# Minibinder variants against a carboxymuconolactone decarboxylase-like protein

The target was a carboxymuconolactone decarboxylase-like domain-containing protein.

Target sequence: MQARLNYYAIAPDAAKIMMEFEKYIKSTNLDATLLELVKTRASQINGCAFCLDMHTKDARANGETEQRLYALNAWRETDFYTEQERAALALAEAITQISVNPVSDELYHAVRKHFNEKDFVDLVYAINAINSWNRLAITMRAIPGKYQPAKK

Starting binder sequence: LKEKLEKALENLGGYNTNELMDLLYEVEDNISEETKRKFMKVFRDMMSYIETTLVDDPEEVEEELLNYVKQAIEVLYNGVQ

Structure prediction before any mutation:
């Protein structure tokens, strides 16, 4: 498989803006472990191999277990995740598939039990961000495998 | 600032895309627009390598990534006033 356009080189100002958005998300009160689960789940749904490679590596580098990543696409059938993580995963799935799955009042209220107003809005932004990266990487056929997390 | 960049050059493995951008933001008020452009060129060349190159050897990949990280940090080090 061959990559398409190098969007970092062709539109560097846009890439910089997206990186600044990632910096904002990192600065929020949202838990890093939870964020990597959300990013991985959205990437599974969208079929983004580059993003799956990156975020599972980042999750593992941050202490995530193999089993929580292996079972993630079937998270409802497990007790591996906290109630807050389960709420975030439900929202991530609904937003990622928003054209066919509404964000119902029932879902909204269930998720708000675990996230205050600020954290809920930030979570929506984090979900939007990973979906935007998925769309770029899939469209441009980014090649998975070379990404390496920073060593600690 | 220079001391921090010297420490970064001694620990290249501690820096990937996010850490490099953090360094840029930390020093950006102390560098020229030309230095910023040079840094971003190295950064985008690194991302192109990551996303488009088909090299399979993990040791070669690690070496090339560390070379990009080193270049990016050196641009900042040489440009900080």

All structures and binding outcomes described here were predicted by computation, not measured.

## Trial 1: E51S

In the starting design, which served as the first reference, Glu51 in binder helix 3 hydrogen-bonded to target Tyr7 and lay against Tyr7, Tyr8, Phe50 and Ala142. Shortening it to serine was computed to be neutral, and the mutation was not kept. Ser51 retained the Phe50 contact and a backbone-to-backbone hydrogen bond with target Ile143, so the main chain may matter more here than the carboxylate.

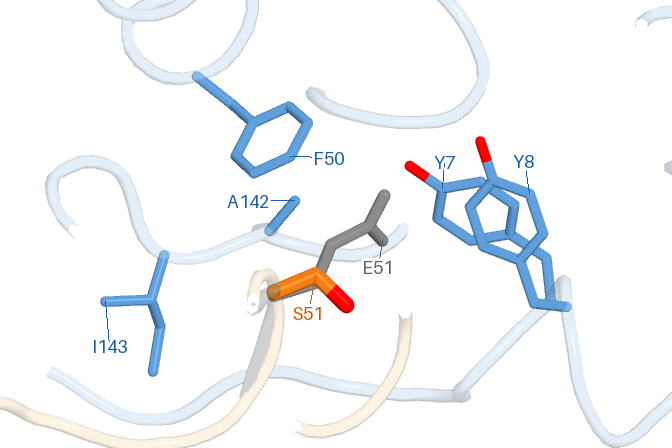
E51S with target Tyr7, Tyr8, Phe50, Ala142 and Ile143, showing the old side chain in gray, the new one in orange and target residues in blue. Dashes in these pictures mark polar contacts in a single prediction; the description keeps to bonds found in a majority of the models.

## Trial 2: L65E

Leu65, in binder helix 4, rested against target Gln148. Glutamate in its place was computed to be unfavorable, so leucine stayed. The complex could not be modelled reliably, which left no contacts to interpret. One possibility is that a charge was poorly accommodated where a nonpolar side chain had packed.

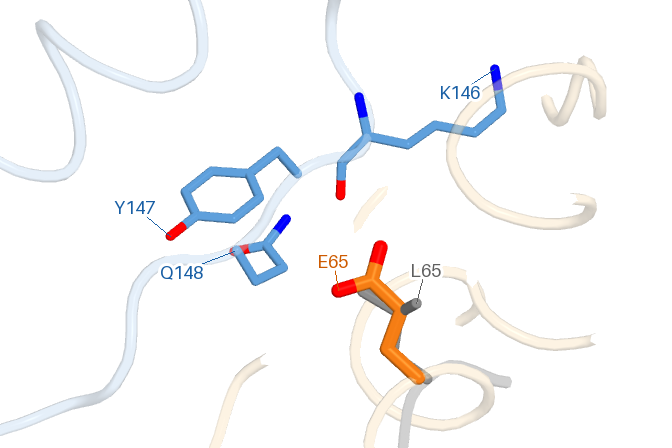
L65E beside target Lys146, Tyr147 and Gln148.

## Trial 3: Y15H

Histidine replaced Tyr15, a binder loop residue that only grazed target Ala150. Predicted binding was essentially unchanged, and the reference stood. His15 was just as peripheral, suggesting that neither ring contributed much to the interface.

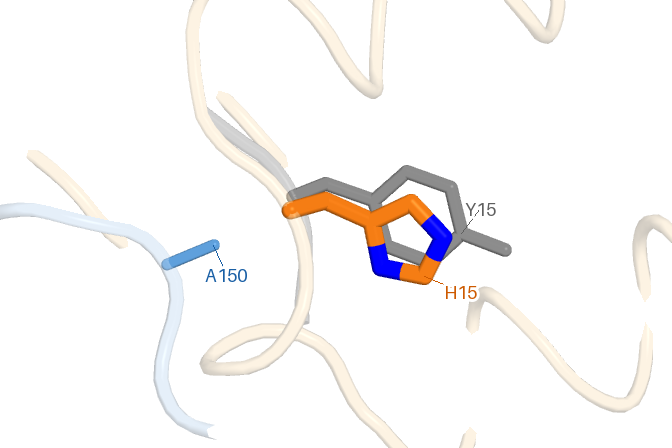
Y15H near target Ala150.

## Trial 4: V61I

Val61 in binder helix 4, which lay against target Lys146, was enlarged to isoleucine. The mutation was computed to be favorable and entered the reference. Ile61 still met Lys146, which gained a salt bridge with binder Asp56 and lost a backbone hydrogen bond with binder Thr53. The extra carbon may have fitted better along the lysine's hydrocarbon stem, helping to place its charged tip near the aspartate.

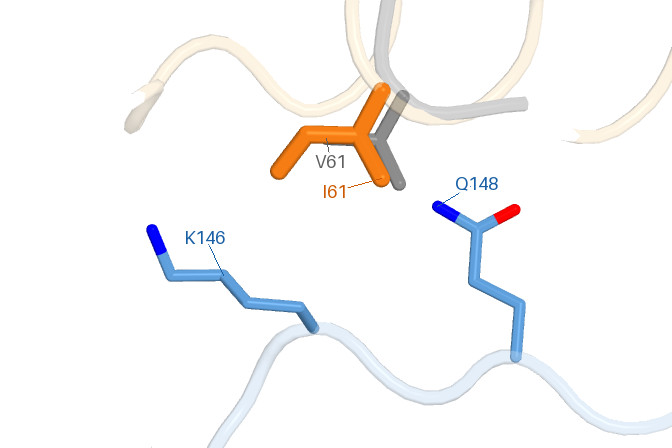
V61I with target Lys146 and Gln148.

## Trial 5: E62N

The neighboring binder residue, Glu62, formed a salt bridge with target Lys151. Exchanging it for asparagine was computed to be unfavorable relative to the V61I reference, and the change was dropped. Asn62 made only a glancing contact with target Gln148, while elsewhere binder Tyr25 picked up target Glu20. Asparagine was perhaps too short to reach Lys151, and it is also a poor helix former.

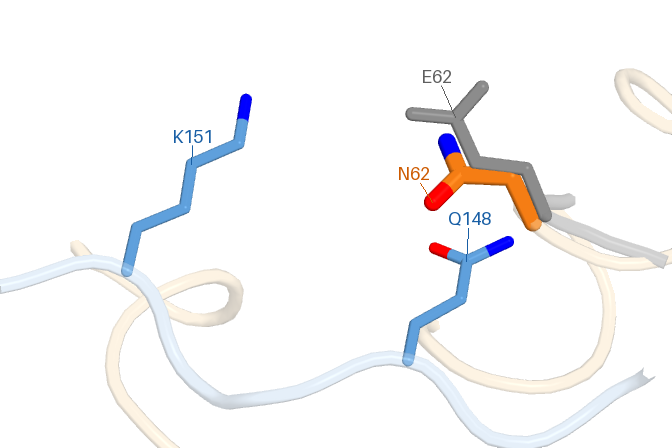
E62N alongside target Gln148 and Lys151.

## Trial 6: E19H

Glu19 in binder helix 2 sat against target Ala150 and was mutated to histidine. The result was computed to be unfavorable, leaving the reference as it was. His19 hardly reached Ala150, possibly because a rigid ring could not follow the path of the flexible glutamate.

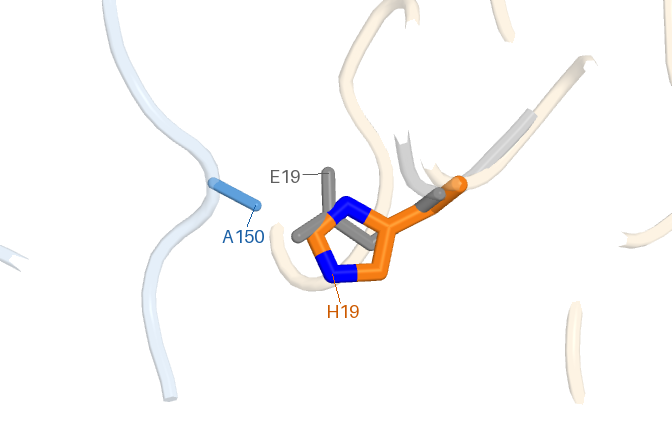
E19H next to target Ala150.

## Trial 7: D22G

This trial put glycine in place of Asp22, the residue in binder helix 2 that formed a salt bridge with target Lys26. It was computed to be unfavorable and was set aside. Gly22 had no lasting contact with the target. Farther away, target Lys146 traded its bonds to binder Val55 and Asp56 for one to Thr53, and binder Leu54 settled against target Ile143. The lost charge pairs and a helix loosened by glycine could both have contributed.

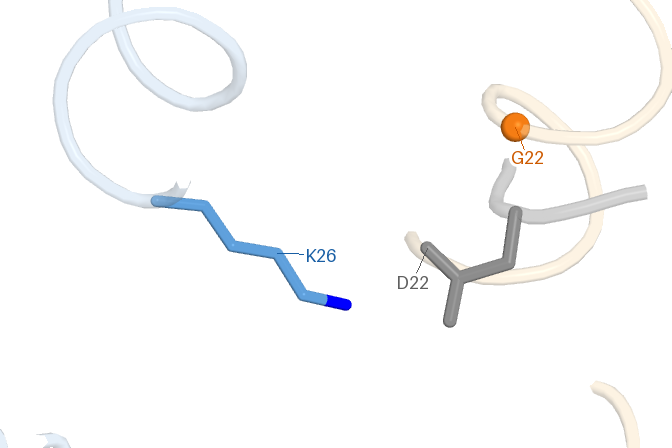
D22G with target Lys26.

## Trial 8: Y25E

One turn along the same binder helix, Tyr25 leaned on target Lys23. A glutamate here was computed to be unfavorable, so tyrosine was retained. Glu25 actually preserved the contact and added a salt bridge to Lys23, so the contacts alone did not explain the result. An exposed charge pair may have been worth less than the surface an aromatic ring can bury.

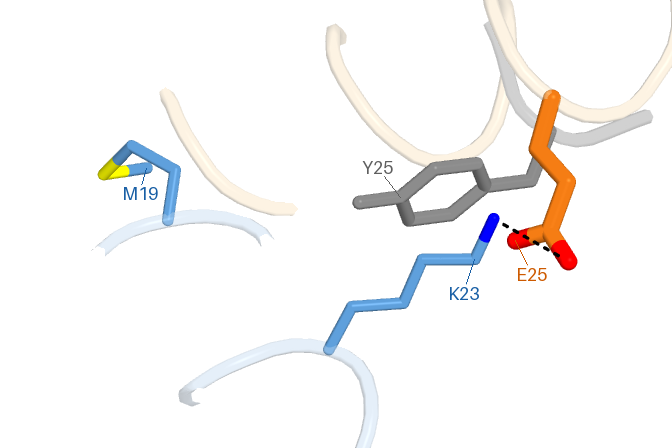
Y25E beside target Met19 and Lys23.

## Trial 9: L54I

Binder loop residue Leu54, which brushed target Met1, Ile143 and Lys146, became isoleucine. The swap was computed to be unfavorable and was not carried forward. Ile54 packed against Ile143, and binder Met40 and Tyr49 gained contacts with target Lys16 and Lys146, respectively. However, Lys146 again gave up its bonds to binder Val55 and Asp56 for one to Thr53. Branching nearer the backbone may have reshaped the loop at a cost the added packing did not repay.

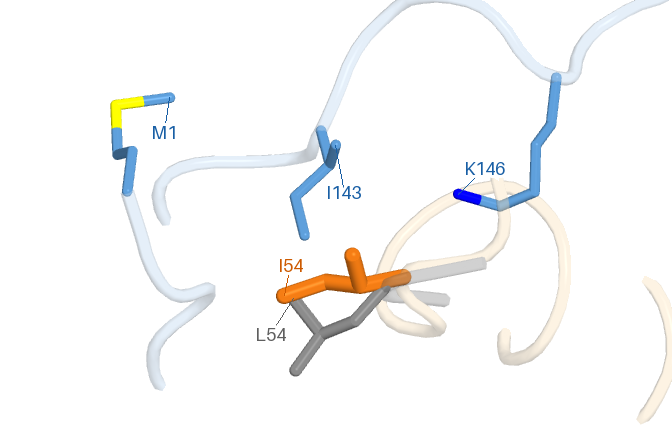
L54I among target Met1, Ile143 and Lys146.

## Trial 10: R44F

Arg44 in binder helix 3 touched target Tyr8 and Pro12. Its replacement by phenylalanine was computed to be strongly favorable, and the reference became R44F/V61I. Phe44 kept those partners and extended to target Ala15, Lys16 and Met19. Binder Met21 also met Met19, while binder Glu51 stopped packing against target Tyr7. This largely nonpolar patch probably suited an aromatic ring much better than a charged arginine, especially with Lys16 nearby.

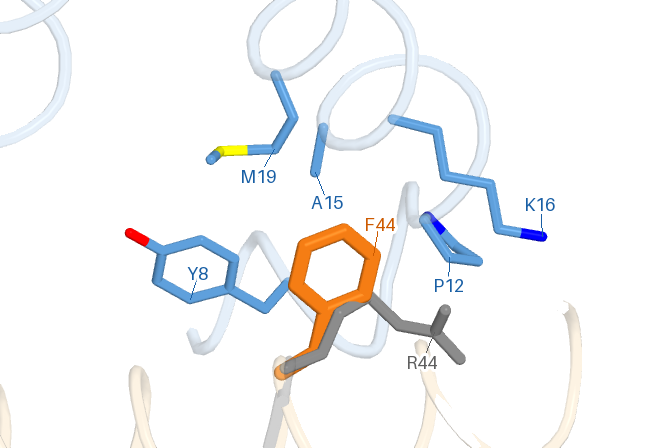
R44F with target Tyr8, Pro12, Ala15, Lys16 and Met19.

## Trial 11: N16G

Asn16, in a binder loop, hydrogen-bonded to target Tyr147 and lay against Pro149 and Ala150. Mutation to glycine was computed to be favorable, and N16G joined the reference. Gly16 only skimmed Ala150, but binder Asn18 gained a hydrogen bond to target Asp58, and binder Pro58 a backbone hydrogen bond to target Gln148. Glycine's small size and backbone freedom may have let the chains settle into a better fit.

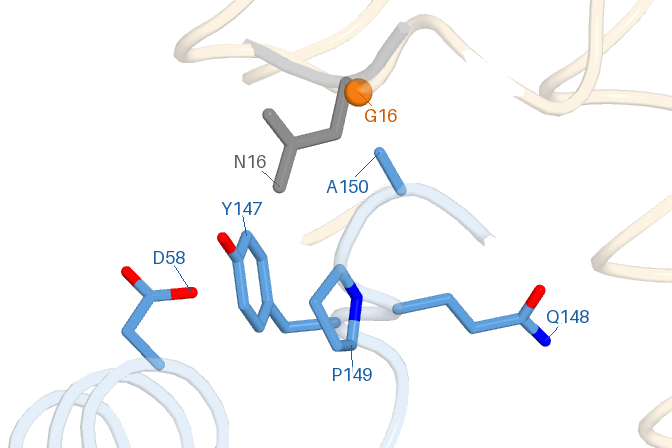
N16G with target Asp58, Tyr147, Gln148, Pro149 and Ala150.

## Trial 12: I61G

Ile61 in binder helix 4, in contact with target Lys146, was changed to glycine. Against the updated reference this was computed to be strongly unfavorable, and isoleucine remained. Gly61 made no persistent target contact, and Lys146 also lost its packing with binder Thr53 and its hydrogen bond with Val55. Binder Tyr49 and Leu54 gained contacts with target Lys146 and Ile143, respectively, without compensating. Together with V61I, this suggested that nonpolar bulk here supports the whole arrangement around the lysine.

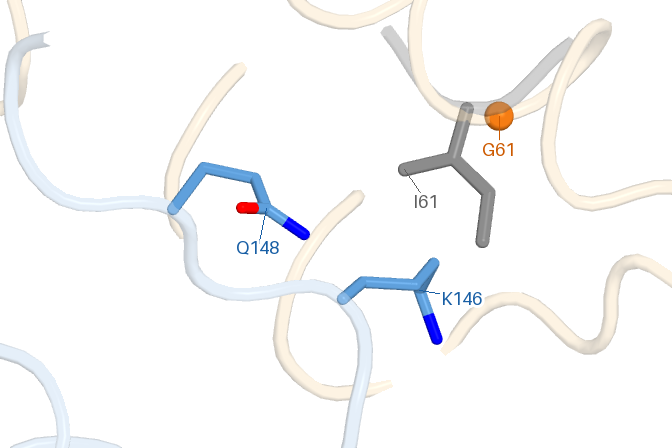
I61G near target Lys146 and Gln148.

## Trial 13: G13V

The backbone of binder loop residue Gly13 hydrogen-bonded to that of target Lys151. Introducing valine was computed to make no appreciable difference, and the reference was unchanged. Val13 preserved the bond and added side-chain packing against Lys151, which apparently counted for little.

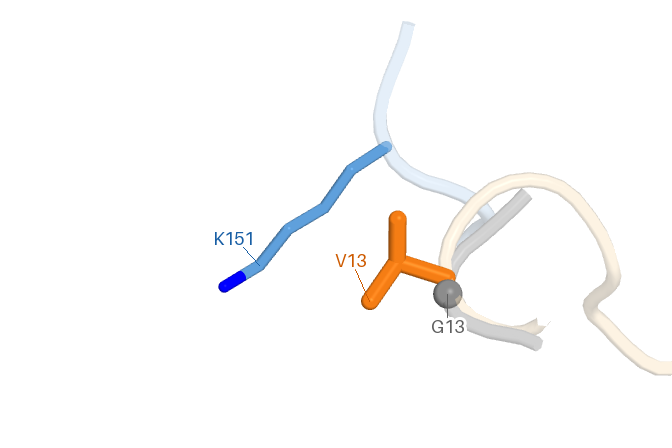
G13V beside target Lys151.

## Trial 14: G13W

The same binder glycine, with its backbone bond to target Lys151, was next mutated to tryptophan. This too was computed to be neutral and was not adopted. Like valine, Trp13 held the bond and lay against the lysine. Tolerance of such different sizes implied that the position works mainly through its backbone.

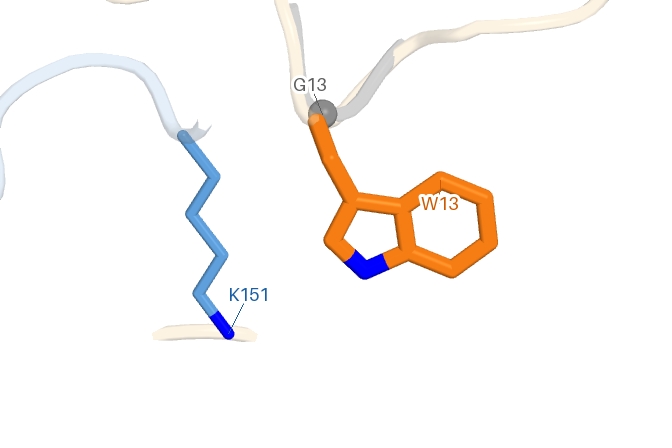
G13W with target Lys151.

## Trial 15: S48G

Glycine replaced Ser48, which hydrogen-bonded to target Asn6 from binder helix 3. The computed effect was negligible, so serine stayed. Gly48 was only marginally in touch with target Asn6 and Tyr8, and the bond between binder Pro58 and target Gln148 disappeared. Neither hydrogen bond seemed essential, perhaps because water can satisfy the same groups.

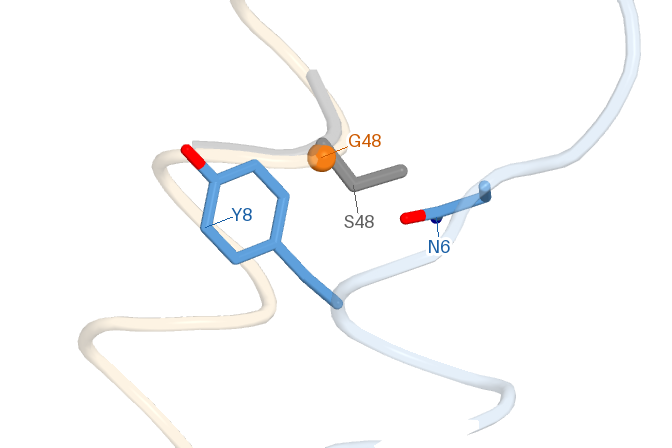
S48G near target Asn6 and Tyr8.

## Trial 16: E62Y

Glu62 in binder helix 4, still paired with target Lys151, was mutated to tyrosine. The variant was computed to be on a par with the reference and did not replace it. Tyr62 lay against target Gln148 and Lys151, and this packing may have stood in for the salt bridge.

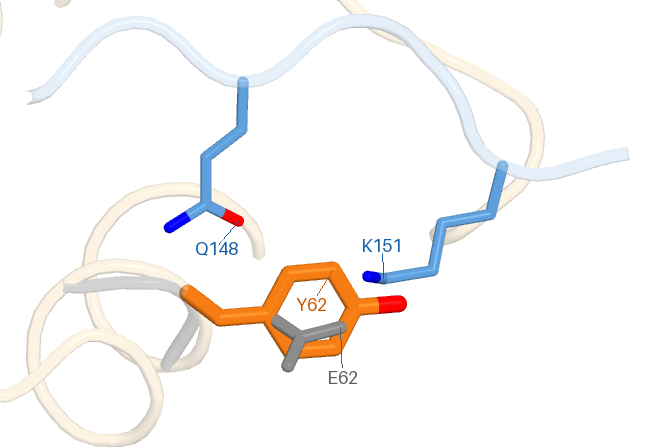
E62Y with target Gln148 and Lys151.

## Trial 17: E62R

Arginine reversed the charge of binder Glu62, the salt-bridge partner of target Lys151. The reversal was computed to be neutral, and glutamate was kept. Arg62 brought a positive charge close to the lysine without an evident penalty, which argued against the salt bridge being essential. Length or helix compatibility could better explain why arginine and tyrosine were tolerated and asparagine was not, although asparagine was tested on an earlier reference.

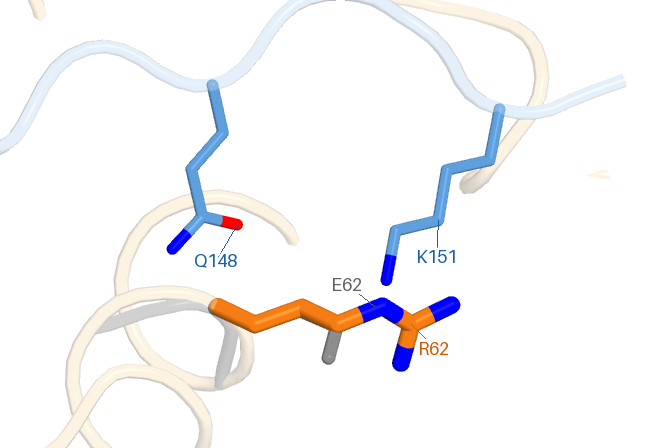
E62R beside target Gln148 and Lys151.

## Trial 18: E33L

Glu33 in binder helix 3, in faint contact with target Lys16, became leucine. Predicted binding stayed about level, and the mutation was not retained. Leu33 had no consistent target partner, while binder Glu28 came near the like-charged target Glu20. Position 33 was probably too peripheral to matter much.

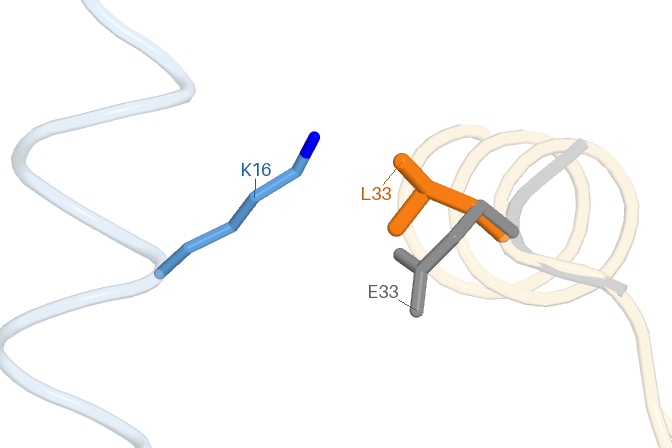
E33L with target Lys16.

## N16G/R44F/V61I

The best design overall carried N16G/R44F/V61I. It was computed to be strongly favorable relative to the start, and its interface was modelled with confidence.

Final binder sequence: LKEKLEKALENLGGYGTNELMDLLYEVEDNISEETKRKFMKVFFDMMSYIETTLVDDPEEIEEELLNYVKQAIEVLYNGVQ

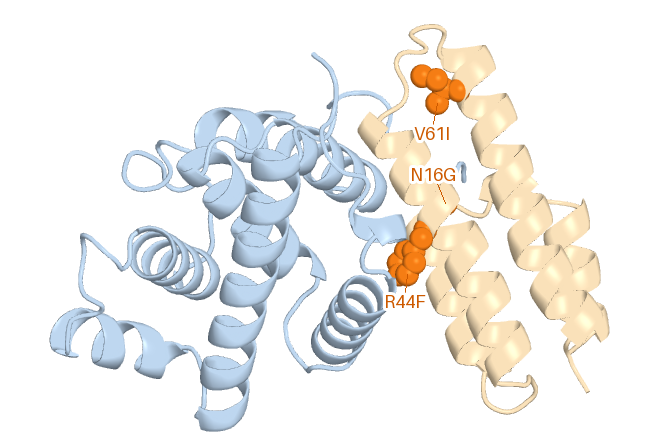
The whole final complex, with the target in pale blue, the binder in pale orange and side chains that differ from the start as orange spheres.

## What the predictions favored

Above all, the predictions favored nonpolar packing at binder positions 44 and 61. Phenylalanine at 44 covered the target patch of Tyr8, Pro12, Ala15, Lys16 and Met19, flanked by binder Met21, Phe43 and Met47. Isoleucine at 61 supported target Lys146, which also engaged binder Thr53, Val55 and Asp56. Elsewhere on the binder, the preferred residues were glycine at 16, glutamate at 19, aspartate at 22 opposite target Lys26, tyrosine at 25 against target Lys23, and leucine at 54 and 65.

Binder positions 13 and 51 accepted the substitutions tried while keeping their backbone hydrogen bonds. Positions 15, 33 and 48 were also tolerant, and 62 accepted long side chains regardless of charge.

The predictions argued against glycine at helical positions 22 and 61, histidine at 19, isoleucine at 54, asparagine at 62, and glutamate in place of the packing side chains at 25 and 65, even where, as at 25, it added a salt bridge.